# Mutating a helical minibinder against a PEP-CTERM domain protein

The target, a PEP-CTERM protein-sorting domain-containing protein from Betaproteobacteria: MNTQTNPITARLPAAIGQTLKAALAATALAGLCASAQAQTANSVGFTPVNTSTEVGNSFSVQVRGTGFADTVIGGGFGFSYNPAVINLASISINRTVWEFAAGAGLHDPASGTVSDVYFASFNGVPPSATGFDIATLNFVAVAEGTSALTLTPSIDFPWVNTDVEVLSVSYGGGTVLVGAVPEPGTWASFGLGLLALLPVMRRRLRAA

The starting minibinder: MLKNLSKEEKKELKEEVKELFYEFMGEMKEVKEELAGSDEEEKEEFEKFAQEYFKANMKLVRAVS

The two are predicted to dock like this:
């Protein structure tokens, strides 16, 4: 019954052909159109900006857009972290907001970098006083220390409005502070130290 | 070389790119709706194709912006 199908590859080649022909013709154009369209303060940042946790804990940081004056149909970003302090476990893109297409990009765990996270909405994401959700970054704290969190633009996936015009975006930073988990022996040593002081304190009080 | 495009030629190219982008997005939306009941392998193929399509289109959009 369904042996005759128009598999996705058969239907897509015609559309790809049109787009690829236009893209090939414009490839030489891309080298000259790096000029900025920085007319608006479109911002993308981490929420929370600062995280405190302990070794062994899992935690999450959201990536959110704020201050966009245009309706957005797509965008992208990259980010970096300190892999000696935290590990990236997963990236969850909000597919309710970015329902058309999304991808988690290319992750290099050794350098603590991700590039070309992308997302798109056919319906568009309108301006909002509280901003919009993009993704949740899920981390695990693996060592004491501090990790910066940085956002970077995606070269392959610029931010675009409903007129398919490229938007200029400002990216915020963040931090993660990872503390140690107290050892049970540390509590016992502290308790034993207090107990050792009791005889000394009793002698001083009785001498009064 | 590319700075030889007139303001009017650049505007026309932008409109053509915008029209092509939305025509293709409409086709992709239709395919995605047909895949709603399909297996995960076909959905994954769609997502991989959508990523490459968006990449190619964003390069074109950037060039005409």
């Amino acid at each position: 019954m369904n042996t005759q199908t128009n598999p996705i590859t058969a239907r897509l080649p015609a559309a790809i052909g049109q787009t690829l022909k236009a893209a090939l013709a414009a490839t030489a154009l891309a080298g000259l159109c790096a000029s900025a369209q920085a007319q608006t303060a479109n911002s993308v940042g981490f929420t929370p900006v600062n995280t405190s946790t302990e070794v062994g804990n899992s935690f999450s940081v959201q990536v959110r857009g704020t201050g966009f004056a245009d309706t957005v149909i797509g965008g992208g970003f990259g980010f970096s972290y300190n892999p000696a302090v935290i590990n990236l476990a997963s990236i969850s893109i909000n597919r309710t907001v970015w329902e058309f297409a999304a991808g988690a990009g290319l992750h290099d765990p050794a350098s603590g970098t991700v590039s070309d996270v992308y997302f798109a909405s056919f319906n568009g994401v309108p301006p909002s006083a509280t901003g919009f959700d993009i993704a949740t970054l899920n981390f695990v704290a693996v060592a004491e220390g501090t990790s910066a969190l940085t956002l970077t633009p995606s070269i392959d996936f610029p931010w675009v409005n409903t007129d398919v015009e490229v938007l200029s975006v400002s990216y915020g930073g963040g931090t993660v502070l990872v503390g140690a988990v107290p050892e049970p022996g540390t509590w016992a040593s502290f308790g034993l130290g207090l107990l050792a002081l009791l005889p000394v304190m009793r002698r001083r009080l009785r001498a009064a | 070389m590319l700075k030889n495009l007139s303001k009017e030629e650049k505007k026309e190219l932008k409109e053509e790119v915008k029209e092509l982008f939305y025509e293709f997005m409409g086709e992709m939306k239709e395919v995605k709706e047909e895949l709603a009941g399909s297996d995960e392998e076909e959905k994954e193929e769609f997502e991989k194709f959508a990523q490459e399509y968006f990449k190619a289109n964003m390069k074109l959009v950037r060039a005409v912006s």

The binder laid two helices across a largely hydrophobic site, formed by the target's strand residues Ile73, Phe100, Tyr118 and Ala120 and loop residues Phe122, Phe157, Pro158 and Val164. The target's Asp156 and Asp163 formed salt bridges with binder lysines.

All structures and binding effects here are computational predictions, not measurements. Each trial mutated the best binder so far, the parent, and was compared with it.

## Ser65→Ala

Our calculations indicated that Ser65→Ala was neutral toward complex formation. The binder's C-terminal serine only grazed the target's Val166, and alanine had no consistent partner, so there was apparently little to lose. The starting design remained the parent.

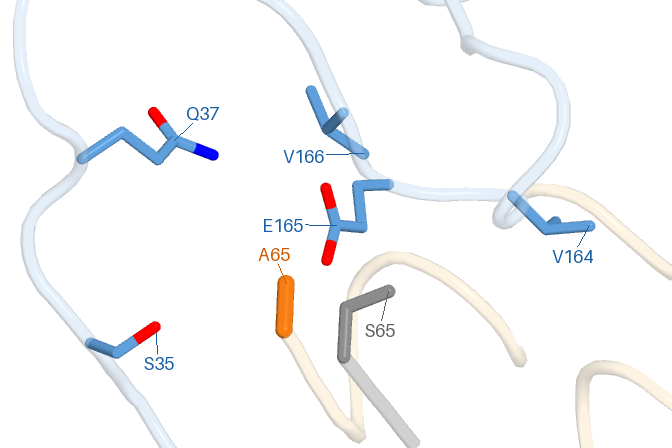
Ser65→Ala near the target's Ser35, Val164 and Val166, with the old side chain gray, the new one orange and target residues blue. Each close-up shows one of several predicted models, with close polar atoms joined by dashes; the text goes by what most predictions agree on, which may be fewer bonds.

## Phe21→Gln

As far as predicted binding goes, Phe21→Gln was detrimental. From the first helix, phenylalanine lay against the target's Ile73 and Val164, whereas glutamine reached only Val164. The binder shifted and lost hydrogen bonds to the target's Phe100 and Tyr118. A polar amide is probably a poor match for two aliphatic side chains, and Phe21 stayed.

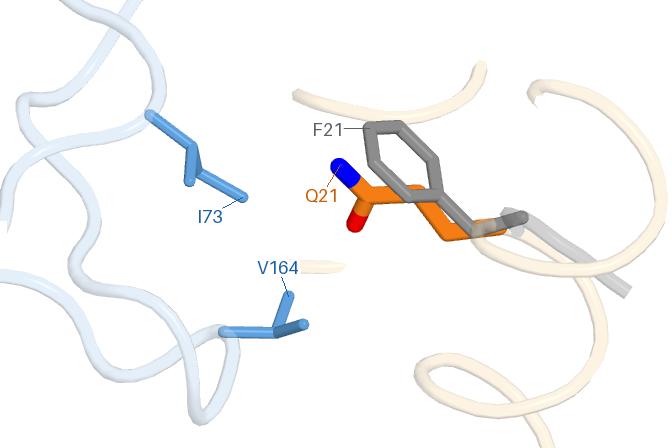
Phe21→Gln with the target's Ile73 and Val164.

## Leu2→Phe

As for Leu2→Phe, the binder ended up binding about as well as before in the model. Neither side chain in this N-terminal loop made lasting contact with the target. The binder moved and its Glu47 lost a hydrogen bond to the target's Tyr118, at no evident cost. The parent was unchanged.

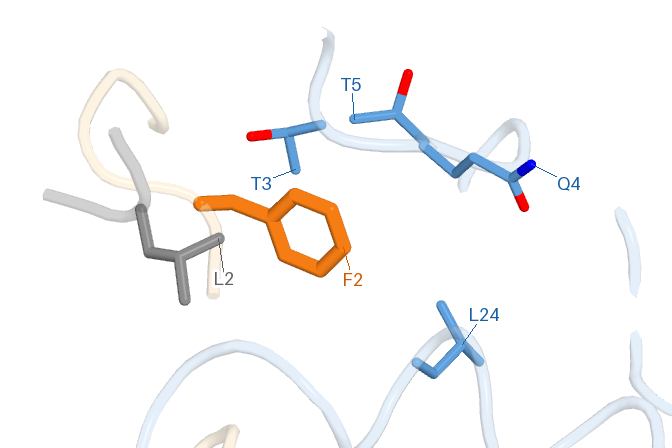
Leu2→Phe near the target's Thr3, Gln4, Thr5 and Leu24, with the old binder overlaid on the new pose.

## Leu2→Ala

The Leu2→Ala variant was predicted to bind about equally well. Alanine also stayed clear of the target, though the binder's Lys18 lost its salt bridge to the target's Asp163. Side-chain size seemed unimportant at position 2, and leucine was retained.

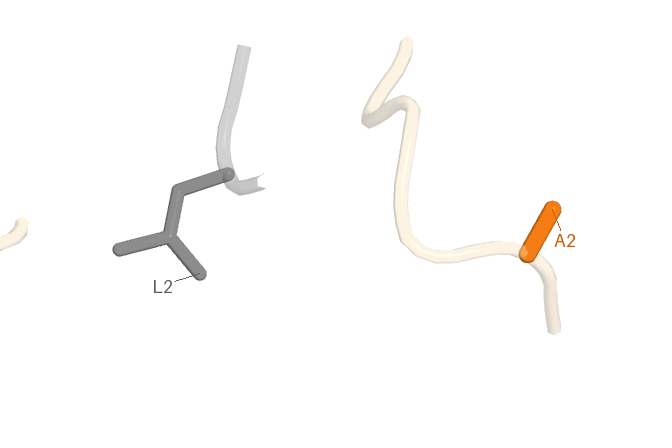
Leu2→Ala, with the old binder overlaid on the new pose and no target residue close enough to draw.

## Val31→Ile

With Val31→Ile, the binder's predicted engagement with the target was preserved. Valine in the first helix had no regular partner, while the longer isoleucine reached the target's Arg11, outside the main site. The hydrogen bond from the binder's Glu47 to the target's Tyr118 disappeared again. With no net gain, the parent stood.

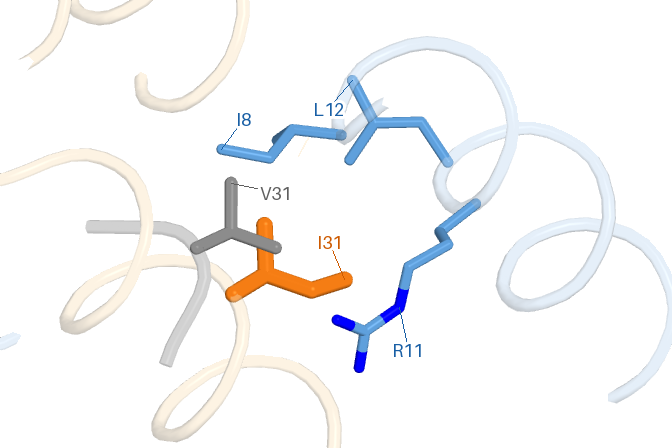
Val31→Ile with the target's Ile8, Arg11 and Leu12.

## Phe54→Tyr

When Phe54→Tyr was applied, computed binding went up. In the second helix, phenylalanine sat among the target's Phe100, Ala120 and Phe157. Tyrosine kept these contacts and added Tyr118. The binder also resettled, bringing its Lys32 against the target's Phe122 while giving up hydrogen bonds to the target's Phe100 and Tyr118.

No hydrogen bond appeared for the new hydroxyl, so the gain may reflect a fuller fit in this aromatic cluster. The variant became the parent.

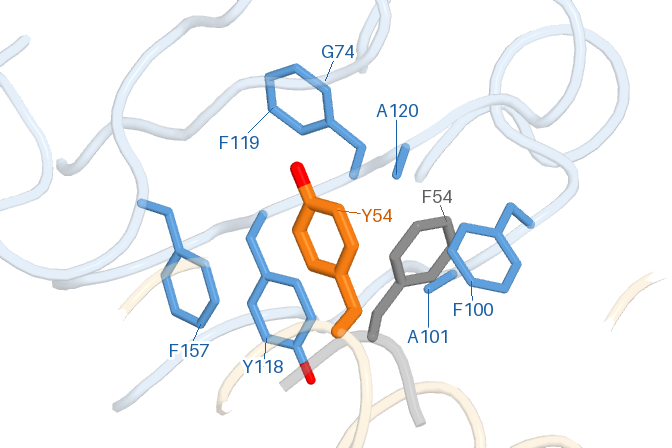
Phe54→Tyr among the target's Phe100, Tyr118, Ala120 and Phe157.

## Arg62→Phe

Our calculations indicated that Arg62→Phe disfavored complex formation. Late in the second helix, arginine hydrogen-bonded to the backbone of the target's Ile155, rested against Ile155 and Pro158, and formed a salt bridge with Asp156. Phenylalanine lost all of this and merely brushed the target's Cys33 and Val166. This acidic loop probably needs the charge and hydrogen-bond donors that a phenyl ring lacks. Arg62 stayed.

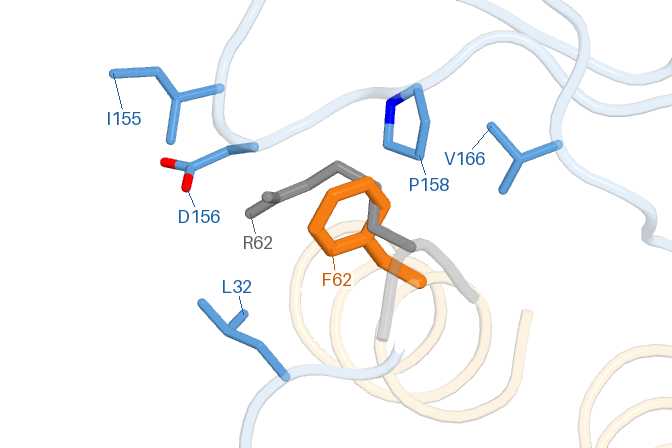
Arg62→Phe with the target's Ile155, Asp156, Pro158 and Val166.

## Phe21→Asn

For predicted binding, Phe21→Asn was detrimental. Like glutamine, asparagine held the target's Val164 but lost Ile73, and the binder's neighboring Tyr22 came away from Val164. A short polar side chain presumably left this hydrophobic patch poorly covered. The mutation was dropped.

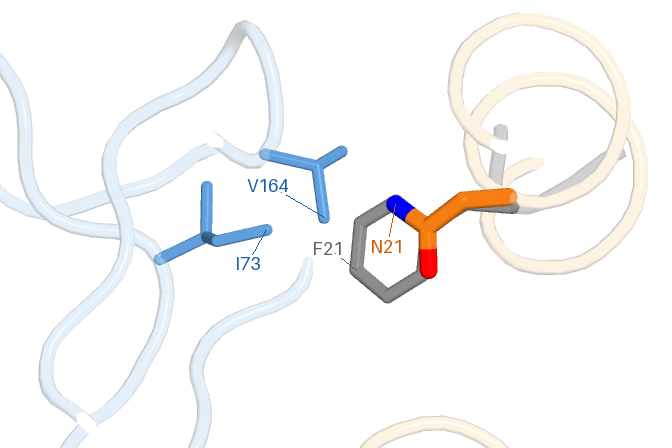
Phe21→Asn with the target's Ile73 and Val164.

## Phe21→Tyr

As for Phe21→Tyr, modelled binding ended up about where it had been. Tyrosine spanned the target's Ile73 and Val164 as phenylalanine had, although the binder shifted and its Tyr54 left the target's Phe100. The ring seemed to be what mattered, with the hydroxyl simply tolerated. The parent kept phenylalanine.

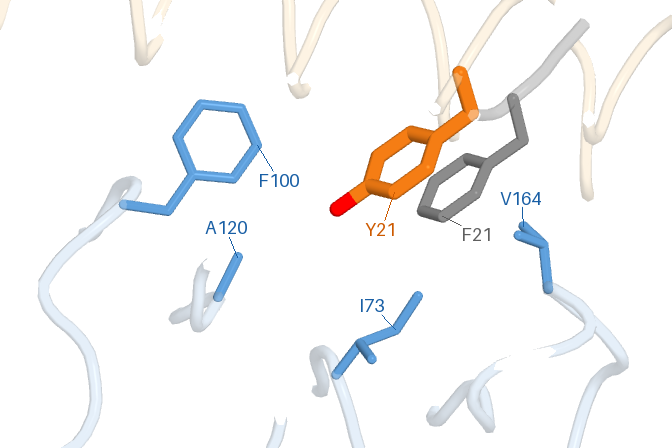
Phe21→Tyr with the target's Ile73, Phe100, Ala120 and Val164.

## Met25→His

The Met25→His variant was predicted to bind worse. Both side chains, midway along the first helix, touched the target's Phe100 and Phe122, so the contacts alone do not explain this. The binder did move, and a rigid, polar imidazole may suit those rings less well than flexible, nonpolar methionine. Met25 was retained.

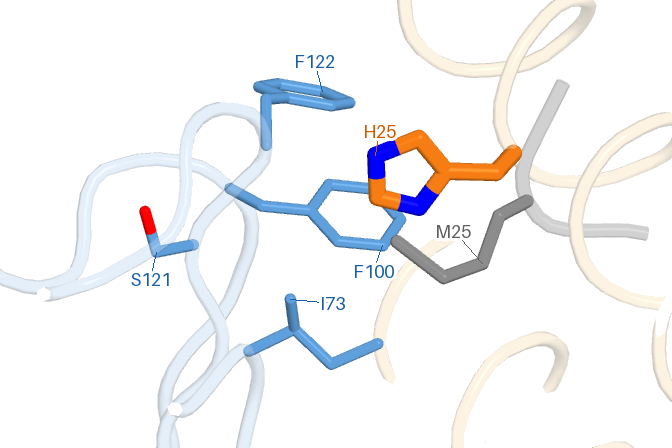
Met25→His with the target's Ile73, Phe100 and Phe122.

## Leu13→Ile

On taking Leu13→Ile, the binder was expected to engage the target much as before. Leucine, early in the first helix, had no persistent target contact. Isoleucine met the target's Leu29 as the binder repositioned, but this peripheral contact brought no apparent benefit and the parent stood.

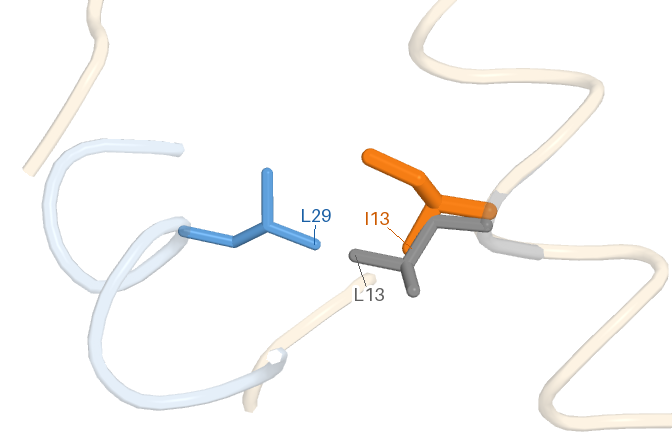
Leu13→Ile beside the target's Leu29, with the old binder overlaid on the new pose.

## Phe24→Leu

With Phe24→Leu applied, computed binding went down. Neither residue at this first-helix position touched the target consistently, leaving no direct explanation. The binder sat differently, so the ring may have helped hold its helices or neighboring interface side chains in place. Phe24 stayed.

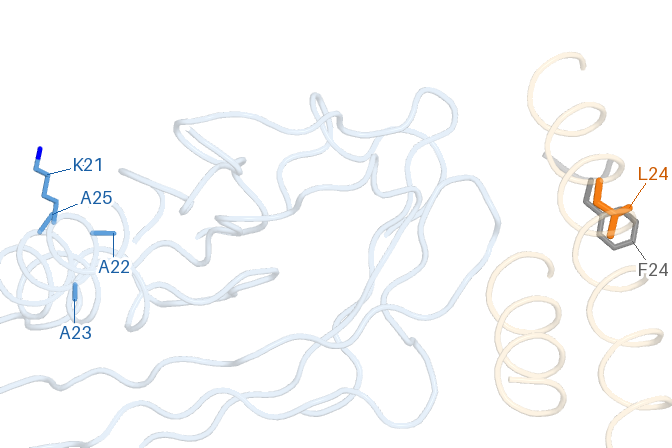
Phe24→Leu near the target's Lys21, Ala22, Ala23 and Ala25.

## Ala50→Lys

Our calculations indicated that Ala50→Lys favored complex formation. From the second helix, alanine had only skimmed the target's Phe100 and Ala101. Lysine lay against both and hydrogen-bonded to the Phe100 backbone, a plausible use of its long aliphatic stem and terminal amine.

As the binder adjusted, its Met25 gained the target's Ile73, while its Lys32 left Phe122, its Tyr54 left Phe100 and its Glu47 lost a salt bridge to Arg95. The variant, carrying Tyr54 and Lys50, became the parent.

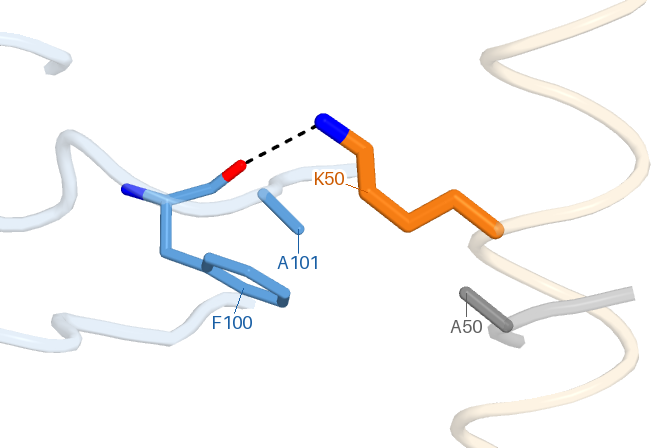
Ala50→Lys with the target's Phe100 and Ala101.

## Met25→Lys

In terms of predicted binding, Met25→Lys was severely detrimental. Methionine now contacted the target's Ile73, Phe100 and Phe122. Lysine kept only Phe122, adding a hydrogen bond to its backbone, and the binder shifted so that its Lys29 lost Phe122. The hydrogen bond probably could not repay placing a charge in this hydrophobic cluster, consistent with the milder penalty for histidine. The mutation was discarded.

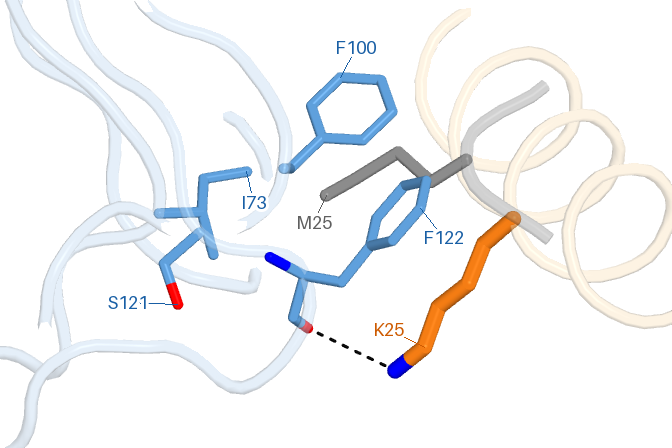
Met25→Lys with the target's Ile73, Phe100, Ser121 and Phe122.

## Phe21→Ile

As for Phe21→Ile, the binder ended up binding worse in the model. Isoleucine kept the target's Val164 but not Ile73, which the binder's Met25 also lost as the complex rearranged. Hydrophobicity alone therefore seemed insufficient: only the aromatic side chains tried here had bridged both residues. Phe21 stayed.

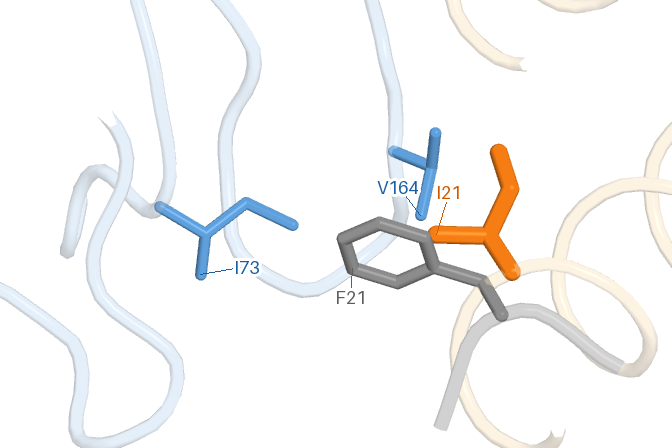
Phe21→Ile with the target's Ile73 and Val164.

## Val64→Ile

The Val64→Ile variant was predicted to bind about equally well. Neither side chain at the end of the second helix had a stable target partner. A shift brought the binder's Gln51 back against the target's Phe157, without evident gain, and the parent was unchanged.

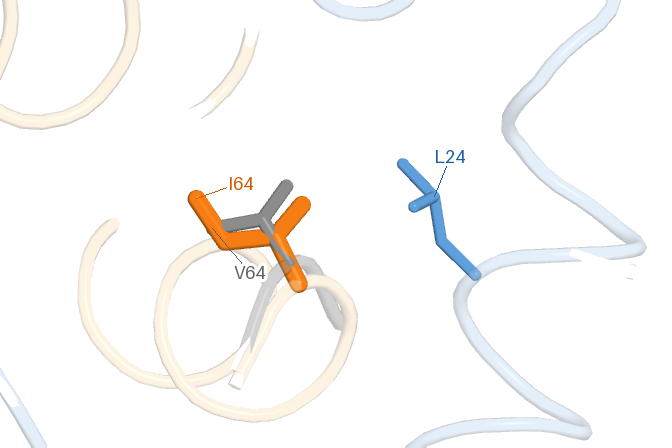
Val64→Ile near the target's Leu24, with the old binder overlaid on the new pose.

## The final design and what the target wants

The best design overall carried Ala50→Lys/Phe54→Tyr: MLKNLSKEEKKELKEEVKELFYEFMGEMKEVKEELAGSDEEEKEEFEKFKQEYYKANMKLVRAVS

Its predicted binding was far better than the starting design's, and its interface was modelled with confidence.

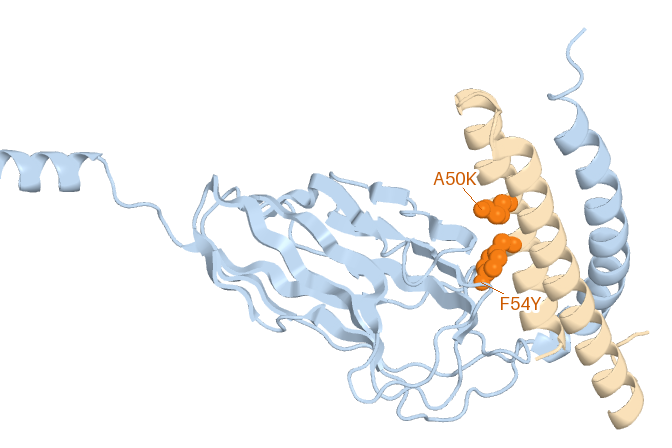
The final complex, with the target pale blue, the binder pale orange and the mutated side chains as orange spheres.

The predictions favor a hydrophobic center. Binder position 21 needs an aromatic ring spanning the target's Ile73 and Val164, and position 25 suits methionine against Ile73, Phe100 and Phe122. Tyrosine is preferred at 54, among the target's Tyr118, Ala120 and Phe157. Phenylalanine is worth keeping at 24, where it touched the target's Phe100 in the final complex.

Around that center, the predictions favor long basic side chains with specific partners: the binder's Lys50 at the target's Phe100 backbone, and Arg62 at Ile155 and Asp156. The binder's Lys18 and Lys55 paired with the target's Asp163 and Asp156, though neither lysine was mutated.

The calculations argue against polar or charged replacements for Met25, amides or isoleucine at 21, leucine at 24 and phenylalanine at 62. The mutations tried at binder positions 2, 13, 31, 64 and 65 made little predicted difference, even when they added a peripheral contact.